# Designing a minibinder against Darcynin

A methionine, its greasy, flexible side chain set between two glutamates, marked the helical site studied here on Darcynin, a protein from the Telluria group of bacteria. The binder was a three-helix protein of 65 residues. All structures and effects on binding were computational estimates, untested by experiment.

Target sequence: MKPKLTYTVIMCYNFSNTWLGMSRDQRKAFEMEHVVPIFARYDKLLRRRAYDAEGFCTEFTDFMIIETTDLAYYYYMVEELRDSRLLSDGLCSIDKVFIGIEDGYHQFEEDLAKEVEHESVAA

Starting binder: MTEEEKEKVDVLVGMVKIAKEMGMEEYIPEVKEKFLKSLGLDPDYDNWSEEIKEYYDEEIEELFN

Co-folded model of the target and the binder:
Amino acid sequence: MKPKLTYTVIMCYNFSNTWLGMSRDQRKAFEMEHVVPIFARYDKLLRRRAYDAEGFCTEFTDFMIIETTDLAYYYYMVEELRDSRLLSDGLCSIDKVFIGIEDGYHQFEEDLAKEVEHESVAA
Amino acid sequence: MTEEEKEKVDVLVGMVKIAKEMGMEEYIPEVKEKFLKSLGLDPDYDNWSEEIKEYYDEEIEELFN
């Protein structure tokens, strides 16, 4: 029986001075054309929350928390983002990524307990 | 409605949702035709089947409630 695990990705990224120097209208038009379609493609496959971090740390301007049961969806979204003009033109860079399994050891213990019970009944 | 058609509409609804969340609703008309074509949906809503129209309208209504 395959375990059902929830992966959490923390993706830390930086908007360049070039991006920050663009007008608000230019940035919004760019996002609608080049970024939003990518997020929309994965909207029902990934749970995504974006956070402004510029006032709280010096290493990156933003981070995103992404949750999924299948890392392939996260990987495909990132590949599309990397190919988009946002990243390929250097307007934004992904600087650090962390991946973990939500409560993974607890879930492992529950699955192990079920497996032991199953083996005791099997004959 | 086919599973493929439903998936296409779900992506379109996602675009509207995200644009609304980001305060960019006014920019939707600029990209709508290109976005619909890239999904393989007829840019003219009036040409959609009634089943697809009903599904889309329900999903959009839920976004604003």

The binder's first two helices lay against that methionine, target Met32, and the neighbouring Val36, Pro37, Phe39 and Ala40, with charged residues around the rim. Each candidate was built from the baseline, the best design up to that point, and compared with it. Below, target residues are always identified as such; all others belong to the binder.

(1) Changing Tyr27 to Leu, in helix 2, was predicted to improve binding. The tyrosine had hydrogen-bonded to target Asp25 and rested against target Lys28, Ala29 and Met32. Leucine kept only the Lys28 and Met32 contacts, while the binder's Glu26 gained a salt bridge to that lysine. A smaller aliphatic side chain may have let the helix settle more favourably. This candidate became the baseline.

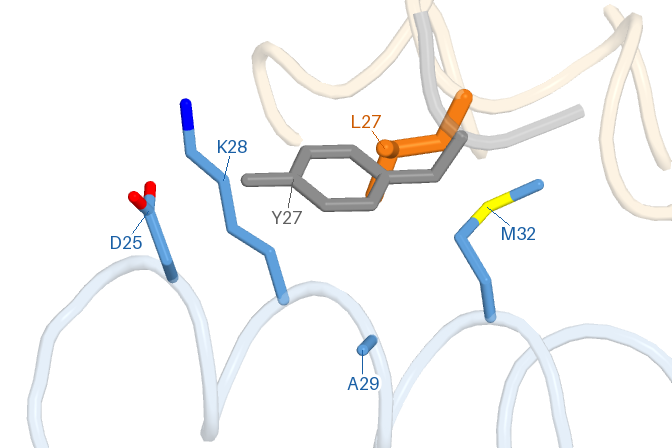
Tyr27 to Leu beside target Asp25, Lys28, Ala29 and Met32, with the old side chain gray, the new one orange and target residues blue. Throughout, dashed lines are the polar contacts of just the one model drawn; the text counts only contacts that most of the models share.

(2) Asp10 to Asn, Glu26 to Ala and Glu59 to Asp together ranked far lower. Asp10 had touched target Lys44, Glu59 had formed a salt bridge with it, and Glu26 had paired with target Lys28. No reliable binding arrangement emerged, perhaps because two charges were removed and a third was drawn back.

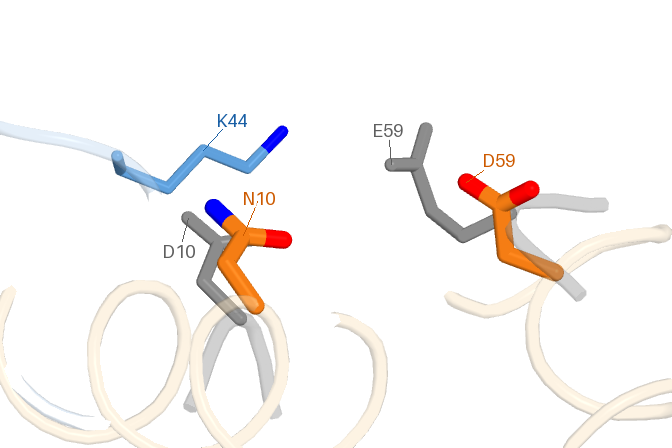
Asp10 to Asn and Glu59 to Asp near target Lys44, overlaid on the baseline pose.

(3) With Lys17 to Asp and Met24 to Leu, the modelled interaction became stronger. Leucine preserved the methionine's contacts with target Lys28, Glu31 and Met32. Asp17, however, replaced a salt bridge to target Asp43 with a normally unfavourable meeting of like charges. Elsewhere, Glu21 gained a salt bridge to target Arg48, Met15 reached target Met32, and Ile18 left target Ala40. The new contacts may have outweighed the losses, though neither substitution could be credited alone. Both were carried forward.

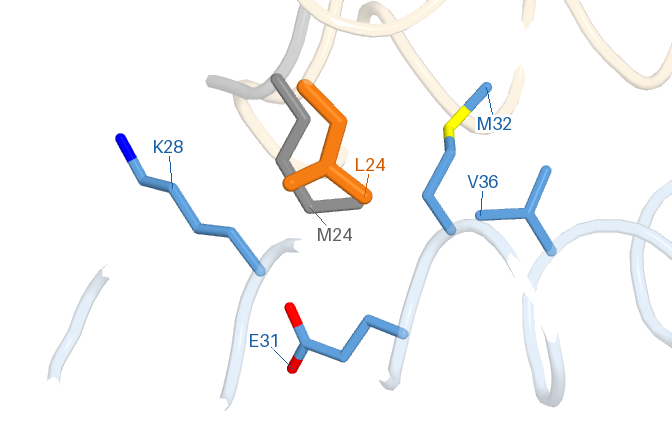
Met24 to Leu among target Lys28, Glu31, Met32 and Val36.

(4) Ile18 to Met, Leu24 to His and Phe35 to Lys were expected to reduce affinity sharply. Ile18 had lain against target Val36, Phe39 and Asp43, Leu24 beside target Met32, and Phe35 against target Pro37. The binder could no longer be placed with confidence, plausibly because two nonpolar contacts had turned polar.

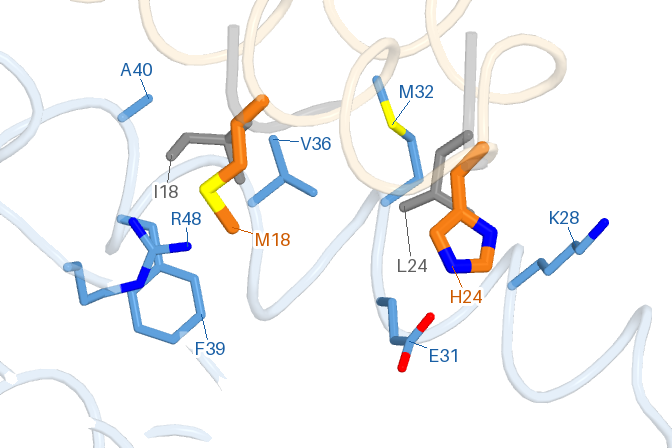
Ile18 to Met and Leu24 to His on the baseline pose, near target Met32, Val36 and Phe39.

(5) A candidate combining Asp10 to Glu with Leu24 to His ranked much lower. Glutamate retained the charge that had paired with target Lys44, while histidine put a polar ring where leucine had met target Lys28, Glu31 and Met32. The pose became uncertain. Histidine's second appearance made it a suspect, but it was never tested alone.

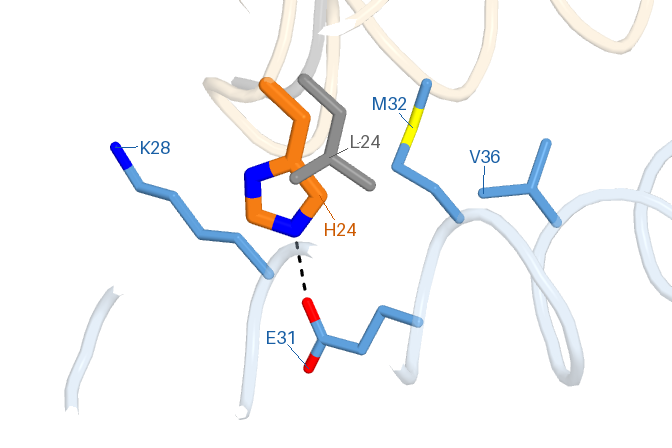
Leu24 to His beside target Lys28, Glu31, Met32 and Val36.

(6) Val31 to Tyr, by itself, was predicted to impair binding severely. Valine had made a compact contact with target Met32, and the tyrosine variant yielded no dependable pose. The larger ring may have been hard to accommodate among this baseline's neighbouring side chains.

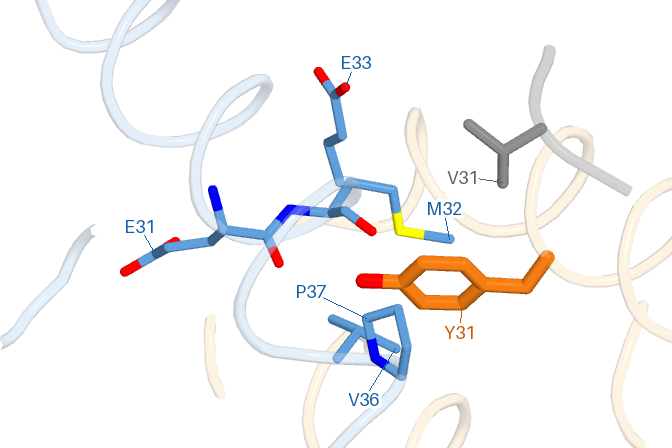
Val31 to Tyr on the baseline pose, near target Met32, Glu33 and Pro37.

(7) The modelled interaction grew much weaker with Ala19 to Ile and Lys34 to Leu. Ala19, in helix 1, had touched target Met32, and Lys34 had formed a salt bridge with target Glu33. Either added bulk or lost charge could explain why no convincing complex was found.

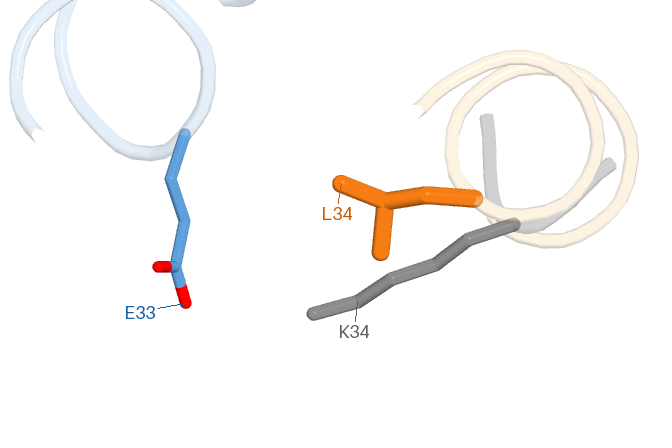
Lys34 to Leu near target Glu33, overlaid on the baseline pose.

(8) The single substitution Ala19 to Tyr ranked far lower and left the binder's position unresolved. Alanine had reached target Met32 with just a methyl group, suggesting that the helix lay too close there to admit an aromatic ring.

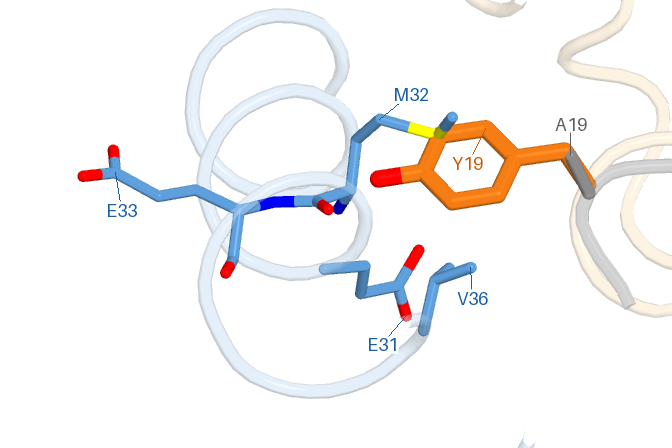
Ala19 to Tyr on the baseline pose, beside target Glu31, Met32, Glu33 and Val36.

(9) Leu24 to Gln with Glu59 to Arg was expected to reduce affinity greatly. Glutamine brought a polar amide to the contact with target Met32, and arginine turned the partner of target Lys44 positive. Either could have contributed to the absence of a trustworthy pose.

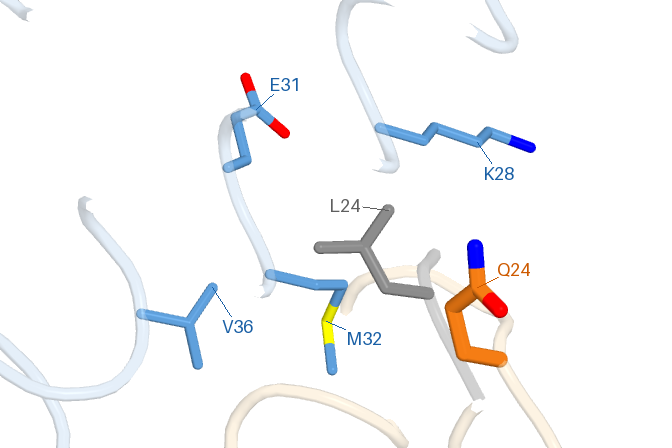
Leu24 to Gln among target Lys28, Glu31, Met32 and Val36.

(10) Met15 to Glu, in helix 1, made the modelled interaction far weaker. Methionine had nestled against target Met32. The binder now adopted a different pose, with Glu15 hydrogen-bonded to target Thr18 and its backbone to that of target Asp89. Burying a carboxylate at the original nonpolar site was probably too costly, and the new hydrogen bonds evidently did not compensate.

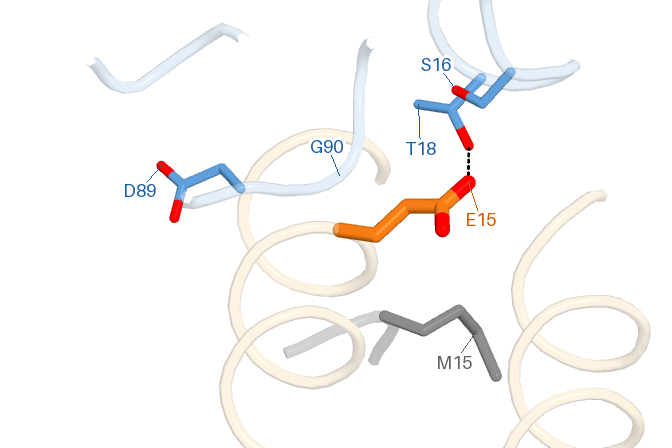
Met15 to Glu near target Ser16, Thr18, Asp89 and Gly90, with the baseline binder overlaid on the candidate's pose.

(11) Leu24 to Met, Val31 to Tyr and Lys32 to Ala together were expected to enhance affinity. The restored Met24 kept the same three target partners, Tyr31 lay against target Met32, and binder position 32 made no lasting contact before or after. Met15 moved from target Met32 to target Pro37 and Ala40, Ile18 regained target Ala40, and Phe35 left target Pro37. Since Tyr31 alone had fared badly in candidate 6, its accommodation apparently depended on one or both companions. All three entered the baseline.

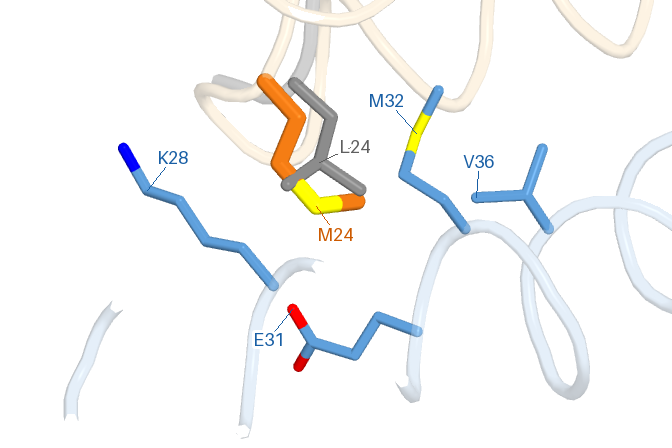
Leu24 to Met beside target Lys28, Glu31, Met32 and Val36.

(12) Glu21 to Asp, Glu26 to Arg and Tyr31 to Phe were predicted to impair binding heavily. They shortened the partner of target Arg48, reversed the charge facing target Lys28, and removed the hydroxyl from the ring on target Met32. No credible pose remained. The charge reversal was a plausible cause, but was not isolated.

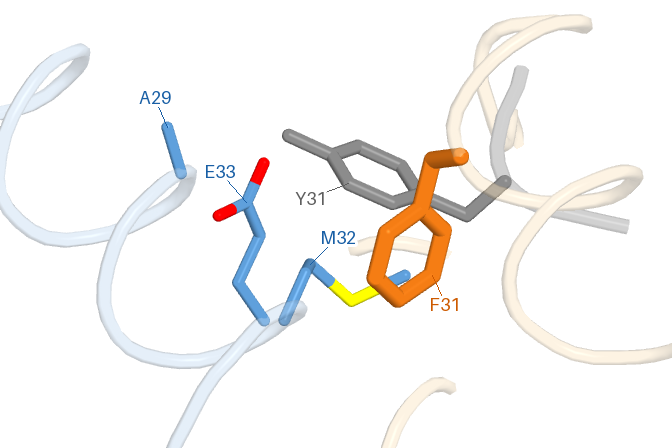
Tyr31 to Phe on the baseline pose, near target Ala29, Met32 and Glu33.

(13) Shortening Glu59 to Asp, in helix 3, ranked much lower. The salt bridge to target Lys44 disappeared, as did Tyr55's hydrogen bond to that lysine and Asp17's contact with target Asp43. New contacts from Ile18 to target Arg48 and from the Gly23 backbone to target Lys28 did not make up the difference. Because the charge was unchanged, reach seemed to be what mattered.

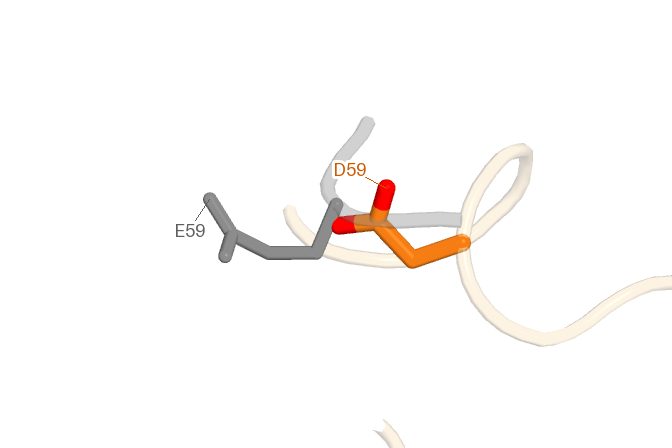
Glu59 to Asp, with the baseline binder overlaid on the candidate's pose and no target residue near enough to draw.

(14) Asp10 to Gly, Ala19 to Ile and Phe35 to Leu left the modelled interaction much weaker. Asp10 had paired with target Lys44, while Ala19 and Phe35 had both touched target Met32 in this baseline. No well-defined complex formed. Crowding at position 19 would fit candidates 7 and 8, although glycine also removed a charge and could have loosened helix 1.

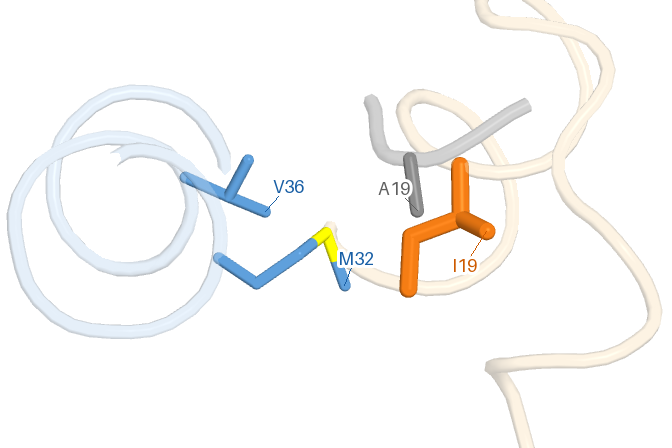
Ala19 to Ile beside target Met32 and Val36.

(15) A large loss of affinity was expected from Ile18 to Trp, Met24 to Glu and Leu27 to Phe. Ile18 had fitted against target Val36, Phe39, Ala40 and Asp43, while Met24 and Leu27 had shared target Lys28 and Met32. Two bulky rings and an acid next to target Glu31 offered several possible reasons for the unresolved pose.

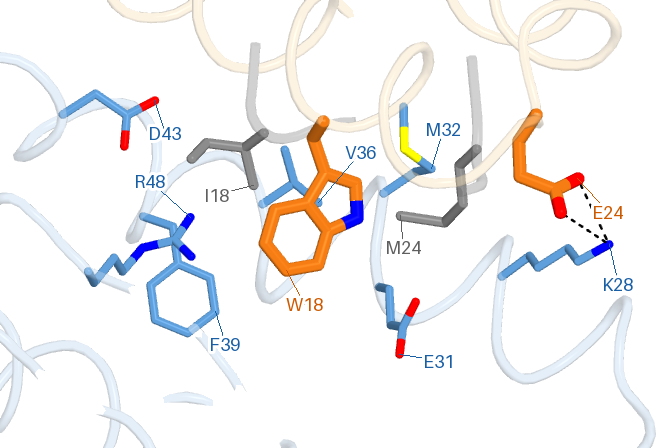
Ile18 to Trp and Met24 to Glu near target Glu31, Met32, Val36 and Phe39.

(16) Asp10 to Leu with Asp17 to Ser ranked far lower. Leu10 only grazed target Lys44, losing the salt bridge, and Tyr55's hydrogen bond to that lysine also went. Ser17 scarcely reached target Asp43. Any relief of repulsion there apparently counted for less than the lost contacts.

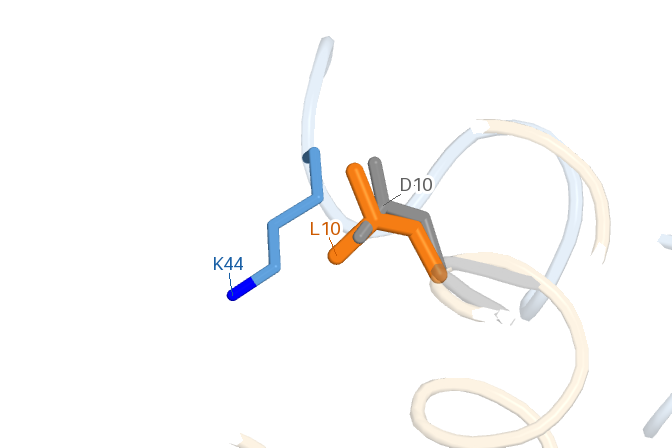
Asp10 to Leu beside target Lys44.

(17) Asp17 to Asn, Ile18 to Leu and Glu59 to Ile were predicted to impair binding substantially. Asn17 and Ile59 held no persistent target contacts, and Leu18 retained only target Val36 and Phe39. Target Lys44 lost both Glu59 and Tyr55 as partners, and target Arg48 lost Glu21. The interface seemed to have loosened along this whole edge.

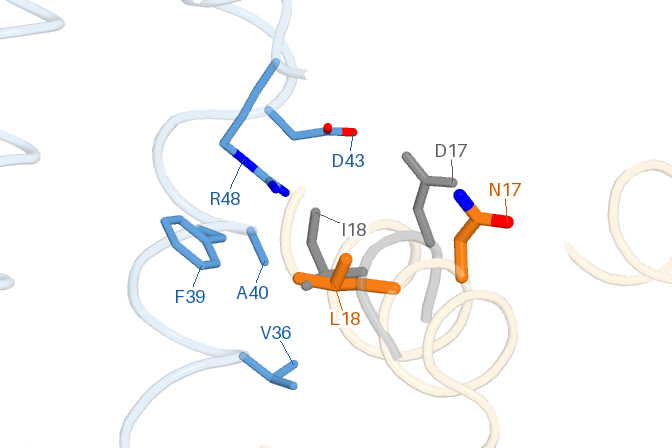
Ile18 to Leu and Asp17 to Asn near target Val36, Phe39, Ala40, Asp43 and Arg48.

(18) With Ala19 to Met, Leu27 to Phe and Lys34 to Glu, the modelled interaction became far weaker. Two side chains touching target Met32 grew larger, and the salt-bridge partner of target Glu33 became acidic. Crowding, repulsion or both may have prevented a reliable placement.

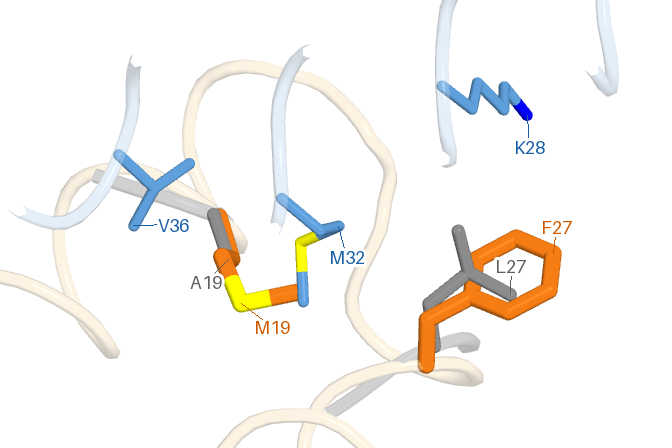
Ala19 to Met and Leu27 to Phe on the baseline pose, beside target Lys28, Met32 and Val36.

Candidate 11 was the best design overall, ranking far higher than the start with a confidently predicted interface. Its net substitutions were Lys17 to Asp, Tyr27 to Leu, Val31 to Tyr and Lys32 to Ala.

Final binder: MTEEEKEKVDVLVGMVDIAKEMGMEELIPEYAEKFLKSLGLDPDYDNWSEEIKEYYDEEIEELFN

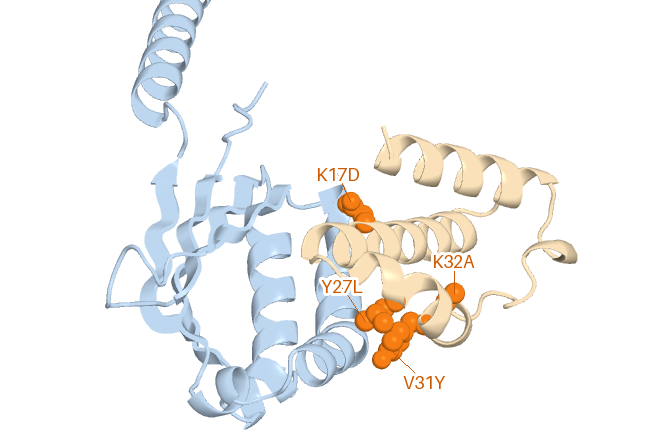
The final complex, with the target pale blue, the binder pale orange and side chains that differ from the start as orange spheres.

The predictions favoured a closely fitted, largely nonpolar collar around target Met32: small Ala19, Met or Leu at 24, Leu rather than Tyr at 27, and Phe35, with Tyr31 suitable only alongside its companion substitutions. Met15 and Ile18 continued this surface across target Val36, Pro37, Phe39 and Ala40.

At the rim, the favoured design placed Asp10, the long Glu59 and hydrogen-bonding Tyr55 around target Lys44. It paired Glu21 with target Arg48, Glu26 with target Lys28, and Lys34 with target Glu33, while tolerating Asp17 near target Asp43. Single substitutions gave the clearest warnings, against an acid at 15, a large ring at 19 and a shorter acid at 59. Less directly, the predictions argued against polar side chains at 24 and against removing or reversing the charges that formed salt bridges in the final design.